# Mutating a minibinder against a nitroreductase domain-containing protein

The target is a nitroreductase domain-containing protein.

Target sequence: MDFYEVVRKRRSYRVYKPDMPEEEKITRILEAARLAPTWANKQGMHYVVVKNSETVKEIWQAIGQKQKFTSAPIFVVGVISESGSGANANGIKYFPLDCGICFEHLILAATAEGLATCWIGWFDENKIRDILEIPKRYRVLALTPLGYPVKQKGEVEERKPLGKIVHYDKF

Starting binder sequence: NAFLRRQLRTGRDGLENALKQALDDDIADEERKLMRSSAADATAVFAKQEAEGPDDEAVMRRAIKELMLILPLFVAGDN

Every structure and binding outcome here is a computed prediction, not a measurement.

## Trial 1: E30M

Glu30, in the binder's second helix, only grazes the target's Val15, Phe69 and Val150. E30M replaces its charged side chain with a hydrophobic one.

Predicted binding is far weaker, and the starting design remains the running best. The variant cannot be placed reliably on the target. The negative charge may matter near the target's basic residues, but such light contacts do not explain so large a drop.

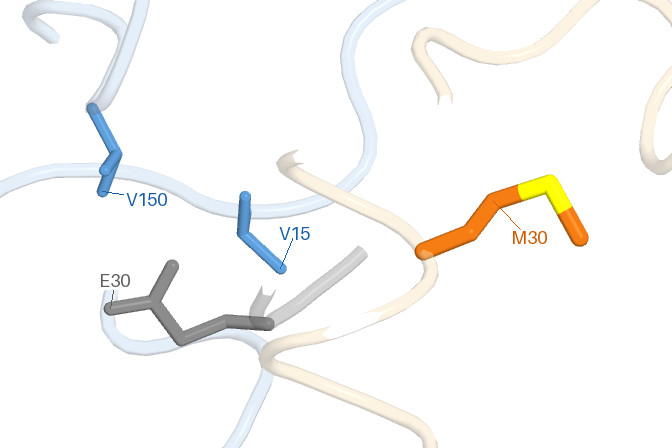
E30M laid onto the earlier design's pose, with the old side chain in gray, the new one in orange and the target's Val15 and Val150 in blue. In every panel, a dashed line is a polar contact in that particular model; only those that persist from model to model count as bonds in the text.

## Trial 2: L19E + Q21L + M68R

In the binder's first helix, Leu19 has no lasting contact with the target, while Gln21 hydrogen bonds to target Arg14. Met68, in the third helix, rests against the target's Trp122 and Phe123.

Together, the mutations leave predicted binding about the same, and none is kept. Glu19 stays out of contact and Leu21 just brushes target Arg14. Arg68 still meets target Trp122 but loses Phe123. Elsewhere, binder Ile27 gains a backbone hydrogen bond to target Lys151, and binder Ala76 settles against target Trp119, so gains and losses may cancel.

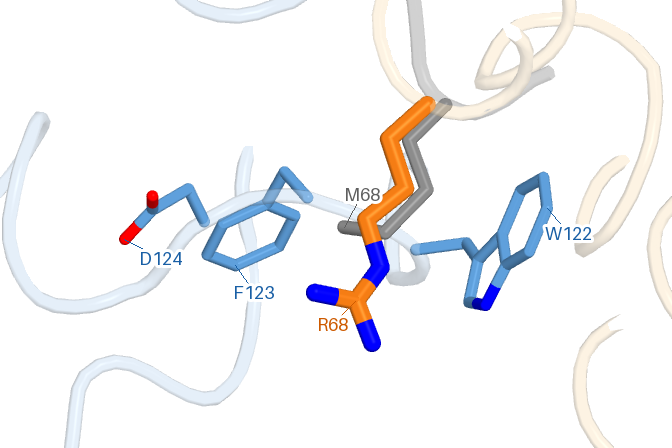
M68R with the target's Trp122, Phe123 and Asp124.

## Trial 3: E31R + L34Y + M68V

Glu31, in the binder's second helix, lies against the target's Arg14 and Val15 and forms salt bridges with Arg14 and Lys153. Nearby, binder Leu34 touches target Phe69, while binder Met68 covers target Trp122 and Phe123.

This combination makes predicted binding much weaker and is dropped. No dependable binding arrangement emerges. A positive charge facing two basic target residues is a plausible cause, although the other two mutations could contribute.

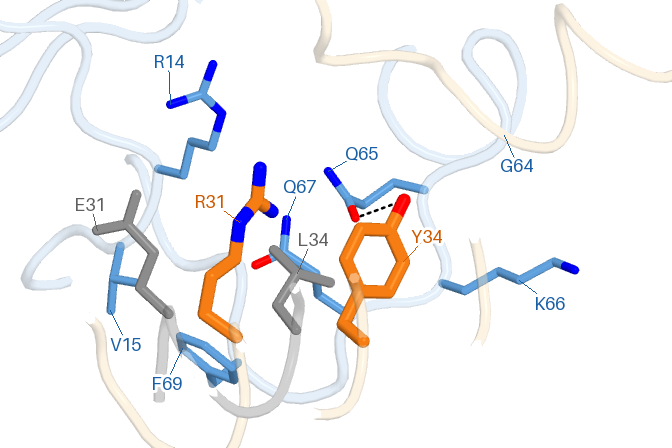
E31R and L34Y with the target's Arg14, Val15, Gly64 to Gln67, and Phe69.

## Trial 4: A76I

Ala76 sits in the binder's C-terminal loop, where its methyl group scarcely reaches the target's Arg14 and Trp119. A76I puts a larger, branched side chain there.

Predicted binding is stronger, making this the running best. Ile76 nestles against the target's Trp119 and Gly121. It probably buries a patch of nonpolar surface that alanine is too short to cover.

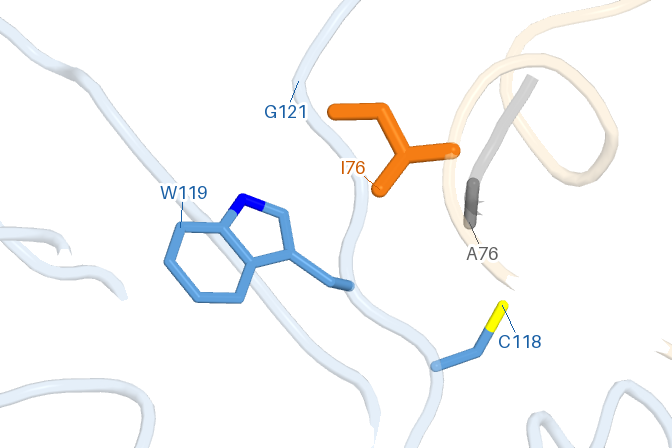
A76I with the target's Cys118, Trp119 and Gly121.

## Trial 5: K20Y

Lys20, in the binder's first helix, forms a salt bridge with target Glu158. K20Y exchanges it for an uncharged aromatic residue.

The result is weaker predicted binding, so the lysine stays. Tyr20 finds no steady partner. Binder Asp41 gains a salt bridge to target Lys66, but binder Ile70 loses its backbone hydrogen bond to target Gln65, and binder Leu73 no longer presses against target Arg14. The lost charge pair with Glu158 is the simplest explanation.

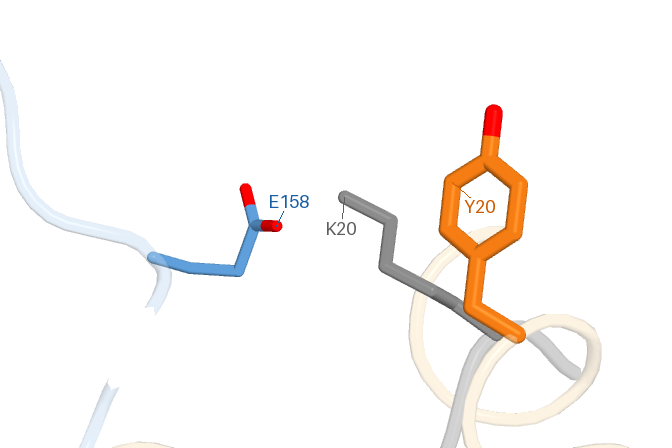
K20Y with the target's Glu158.

## Trial 6: G11A

Gly11, also in the binder's first helix, makes only glancing contact with target Trp122. G11A adds a single methyl group.

Binding is predicted to be weaker, and the mutation is set aside. Ala11 does lean on the tryptophan, but binder Leu69 loses contact with target Gly64, and binder Ile70 and Leu73 both lose their hold on target Gln65. Even a methyl may be enough to nudge the binder away from that target loop.

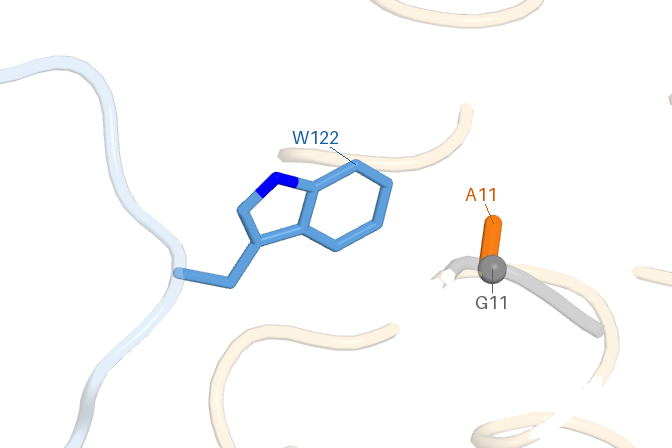
G11A with the target's Trp122.

## Trial 7: I76M

In the running best, the loop residue Ile76 touches the target's Trp119 and Gly121. I76M makes it unbranched and more flexible.

There is little change in predicted binding, so isoleucine is retained. Met76 keeps the contact with Trp119 but not Gly121, and binder Ile70 and Leu73 lose their contacts with target Gln65. Either sizeable hydrophobic side chain seems able to cover Trp119. The result also suggests that losing the Gln65 contacts is not costly in itself.

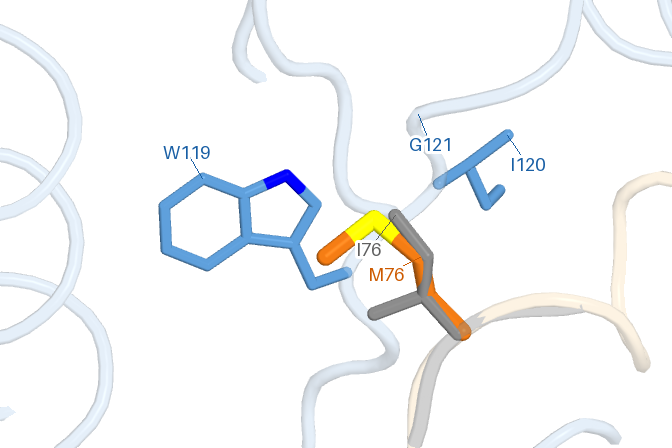
I76M with the target's Trp119, Ile120 and Gly121.

## Trial 8: D24L + E31A + D78N

These mutations remove three negative charges from the binder. Asp24, in the loop after the first helix, skims target Arg11, and Glu31 pairs with target Arg14 and Lys153. Asp78, in the C-terminal loop, forms salt bridges with the target's Arg10 and Arg159, hydrogen bonds to its Ser12 and Arg14, and touches its Val156.

Predicted binding becomes far weaker, leaving the running best unchanged. The variant has no trustworthy position on the target. This basic surface probably needs acidic partners, and even the similarly shaped asparagine cannot form aspartate's salt bridges. The cost of each mutation cannot be separated.

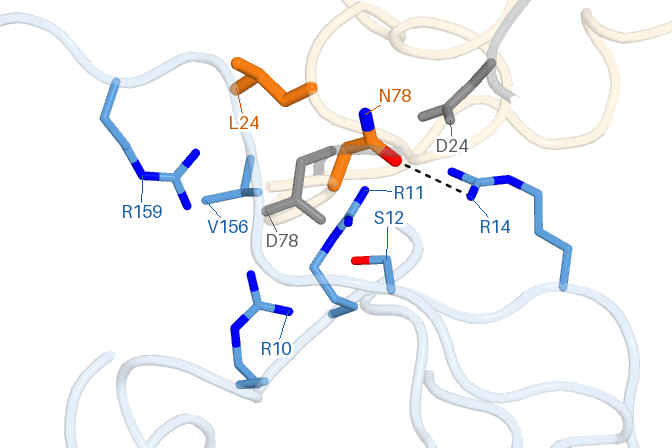
D78N and D24L with the target's Arg10, Arg11, Ser12, Arg14, Val156 and Arg159.

## Trial 9: R9Q + Q21L + L73F

In the binder's first helix, Arg9 has no regular target partner and Gln21 hydrogen bonds to target Arg14. Leu73, in the C-terminal loop, sits among the target's Arg14, Trp60, Gln65 and Ile120, with a backbone hydrogen bond to Arg14.

The variant shows stronger predicted binding, and all three mutations join the running best. Gln9 remains out of contact, and Leu21 only skims target Arg14. Phe73 touches the target's Arg14, Trp60, Phe69, Cys118 and Ile120, though its backbone hydrogen bond is absent here, as is the one from binder Ile70 to target Gln65. The ring may fill this largely hydrophobic pocket better, but no variant tests L73F alone.

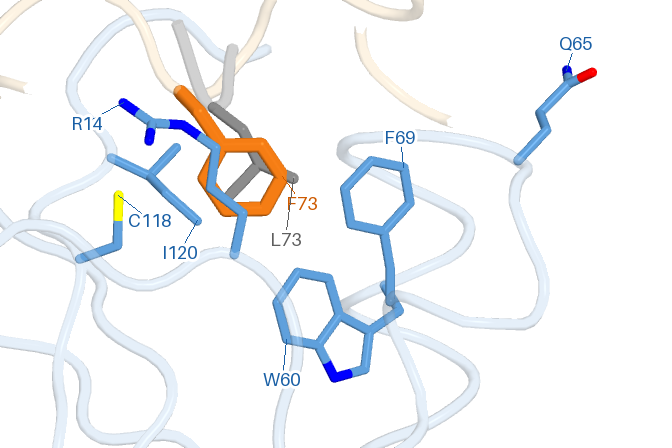
L73F with the target's Arg14, Trp60, Gln65, Phe69, Cys118 and Ile120.

## Trial 10: E31S + L34R + K65T

Binder Glu31 holds its salt bridges to target Arg14 and Lys153, and binder Leu34 now lies against target Lys68 and Phe69. Lys65, in the binder's third helix, makes no persistent contact.

Much weaker predicted binding follows, and the set is discarded. The prediction gives no reliable complex to inspect. Serine cannot replace the salt bridges, and Arg34 may be repelled by target Lys68. Each variant so far that changes Glu31 fares badly, which implicates that residue without isolating it.

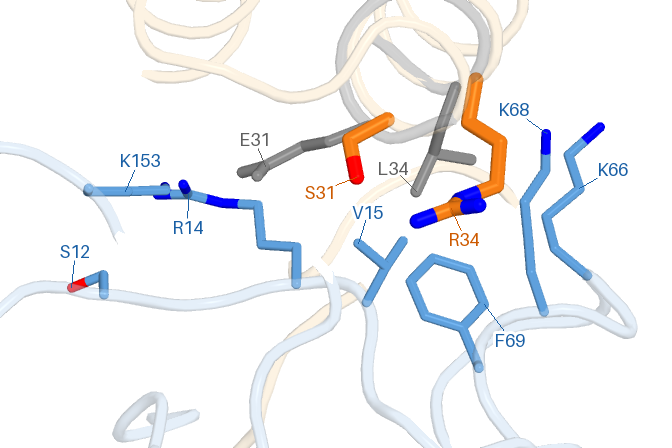
E31S and L34R laid onto the earlier design's pose, with the target's Ser12, Arg14, Val15, Lys66, Lys68, Phe69 and Lys153.

## Trial 11: T10I

Thr10, in the binder's first helix, rests on target Trp122. T10I keeps the branched shape but swaps the hydroxyl for more hydrocarbon.

Predicted binding holds about level, and threonine stays. Ile10 touches the same tryptophan, suggesting that this contact neither needs the hydroxyl nor gains from the extra bulk.

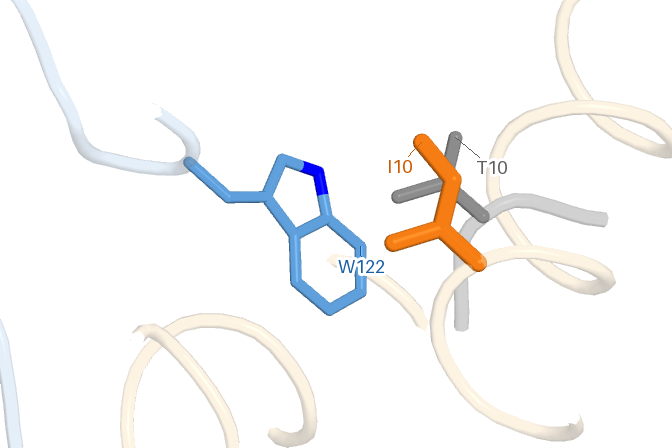
T10I with the target's Trp122.

## Trial 12: M35A

Met35, in the binder's second helix, lies against target Arg14. M35A trims the side chain to a methyl group.

With alanine, predicted binding is stronger, and this becomes the running best. Ala35 has no steady target contact, but binder Leu21 now rests against target Arg14 and binder Phe73 reaches target Ile63. Removing the methionine may relieve crowding around Arg14, letting other binder residues fit more closely.

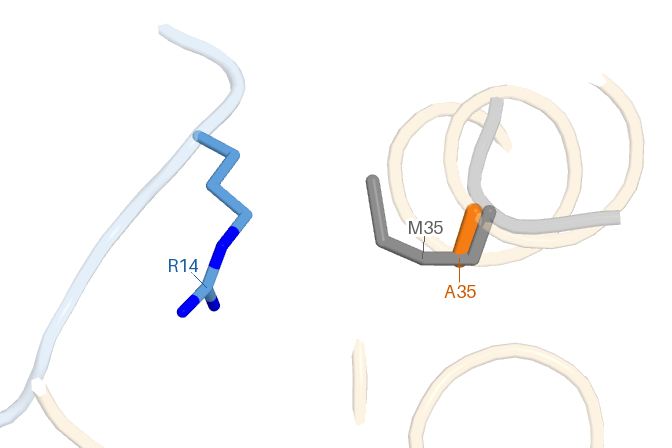
M35A with the target's Arg14.

## Trial 13: Q7L + M68L + F73E

Gln7, in the binder's first helix, hydrogen bonds to target Trp122, and binder Met68 touches Trp122 and Phe123. Binder Phe73 is surrounded by the target's Arg14, Trp60, Ile63, Gln65, Cys118, Ile120 and Pro145, and here makes a backbone hydrogen bond to Arg14.

The three mutations yield far weaker predicted binding and are not carried forward. No convincing pose is found. Burying glutamate's charge in a mostly nonpolar pocket is a likely penalty, though the changes beside Trp122 may add to it.

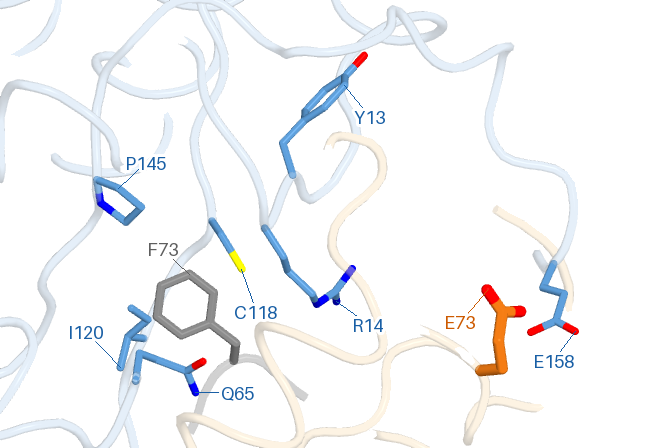
F73E laid onto the earlier design's pose, with the target's Tyr13, Arg14, Gln65, Cys118, Ile120, Pro145 and Glu158.

## Trial 14: N79Y

Asn79, at the binder's C-terminus, makes backbone hydrogen bonds to the target's Arg11 and Lys153. N79Y gives it an aromatic side chain.

Predicted binding is essentially unchanged, so asparagine remains. Tyr79 lies against target Arg14 instead of making those bonds, and binder Asp78 loses a hydrogen bond to target Ser12. Contact between the ring and the arginine may roughly repay the lost polar interactions.

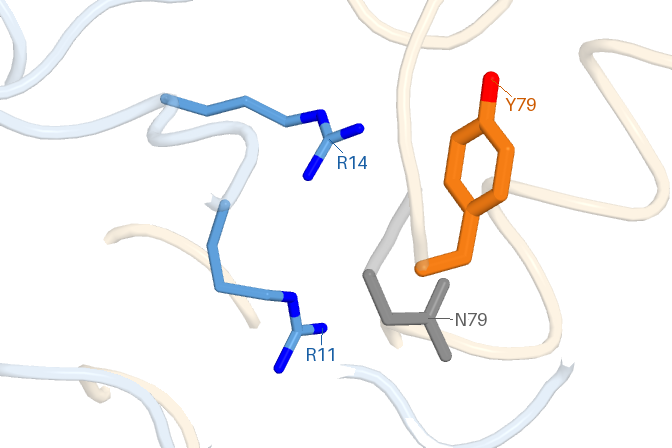
N79Y with the target's Arg11 and Arg14.

## Trial 15: G11F

Binder Gly11 still sits just within reach of target Trp122. G11F places a full aromatic ring at this point on the first helix.

Predicted binding comes out far weaker, and glycine is kept. Phe11 meets the tryptophan, but binder Gln7 trades its hydrogen bond to Trp122 for simple packing, and binder Leu67 loses touch with it. Binder Asp78 also loses a salt bridge to target Arg11, while binder Ile76 gains contact with target Gly121. Taken with G11A, this suggests a tight spot where a larger side chain causes more disruption.

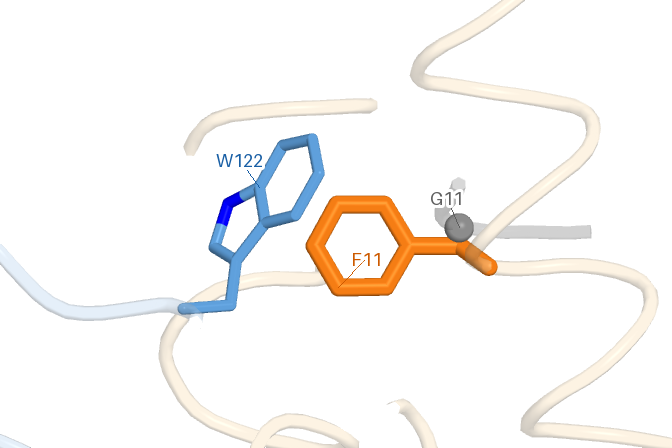
G11F with the target's Trp122.

## Trial 16: L67P

Leu67, in the binder's third helix, leans on target Trp122. L67P substitutes proline, whose side chain closes back onto the backbone.

The variant is much weaker in predicted binding, so the running best stands. Pro67 only brushes target Gly64, and the binder shifts position. Its Phe74 gains a backbone hydrogen bond with target Gly121, and its Val75 meets target Cys118 and Trp119. Meanwhile, binder Gln7 loses its hydrogen bond to target Trp122, and binder Leu21 and Met68 come away from target Arg14 and Phe123, respectively. Proline cannot donate a helical hydrogen bond, so it probably distorts the helix as well as removing a hydrophobic contact.

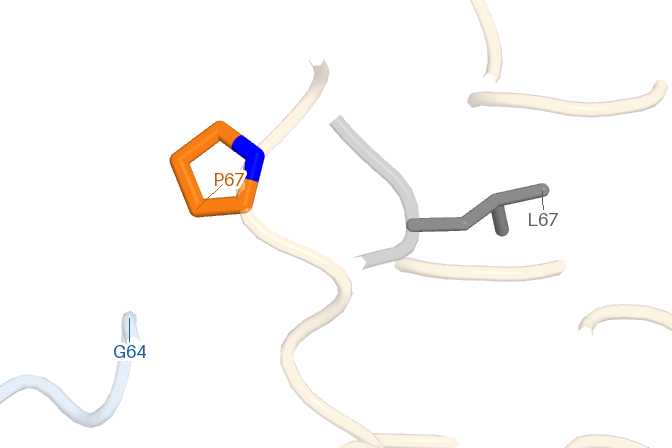
L67P with the target's Gly64, the old binder laid onto the new pose.

## The best design: R9Q + Q21L + M35A + L73F + A76I

The design from trial 12 is the best overall. Its predicted binding is far stronger than the starting design's, and its interface is modelled with confidence.

Final binder sequence: NAFLRRQLQTGRDGLENALKLALDDDIADEERKLARSSAADATAVFAKQEAEGPDDEAVMRRAIKELMLILPFFVIGDN

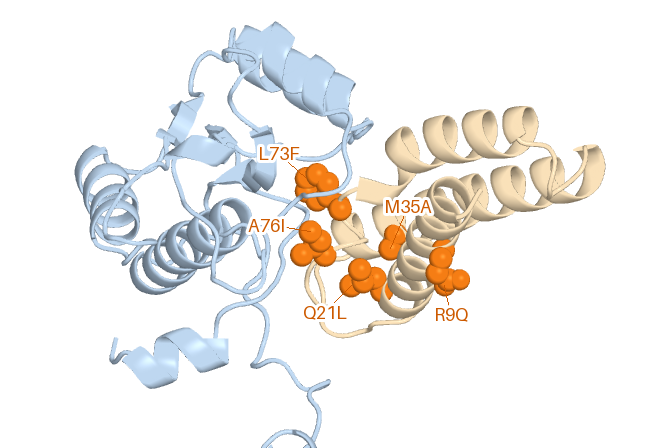
The whole final complex, with the target in pale blue, the binder in pale orange and the side chains that differ from the start as orange spheres.

## What this target wants from a binder

The predictions favor substantial hydrophobic side chains in the binder's C-terminal loop. Phe73 occupies the pocket lined by the target's Trp60, Ile63, Cys118, Ile120 and Pro145, although its benefit is seen only alongside other mutations. At binder position 76, isoleucine covers target Trp119 better than alanine, and methionine does about as well as isoleucine.

They also favor complementary charges. Binder Glu31 pairs with target Arg14 and Lys153, binder Asp78 with target Arg10, Arg11 and Arg159, and binder Lys20 with target Glu158. Only the lysine is tested alone, but every combination that removes either acid has far weaker predicted binding.

Around target Trp122, the favored arrangement is a hydrogen bond from binder Gln7 and close packing from Thr10, Leu67, Met68 and Val75, with Gly11 apparently leaving room for the ring. Small size also suits binder position 35, near target Arg14. Binder positions 10 and 79 tolerate the substitutions tried.

The predictions argue against adding a side chain at binder position 11, putting proline at 67 and, with less certainty, placing a charge at 73 or stripping the acids at 31 and 78. A new contact is worth judging by what it does to the contacts already there.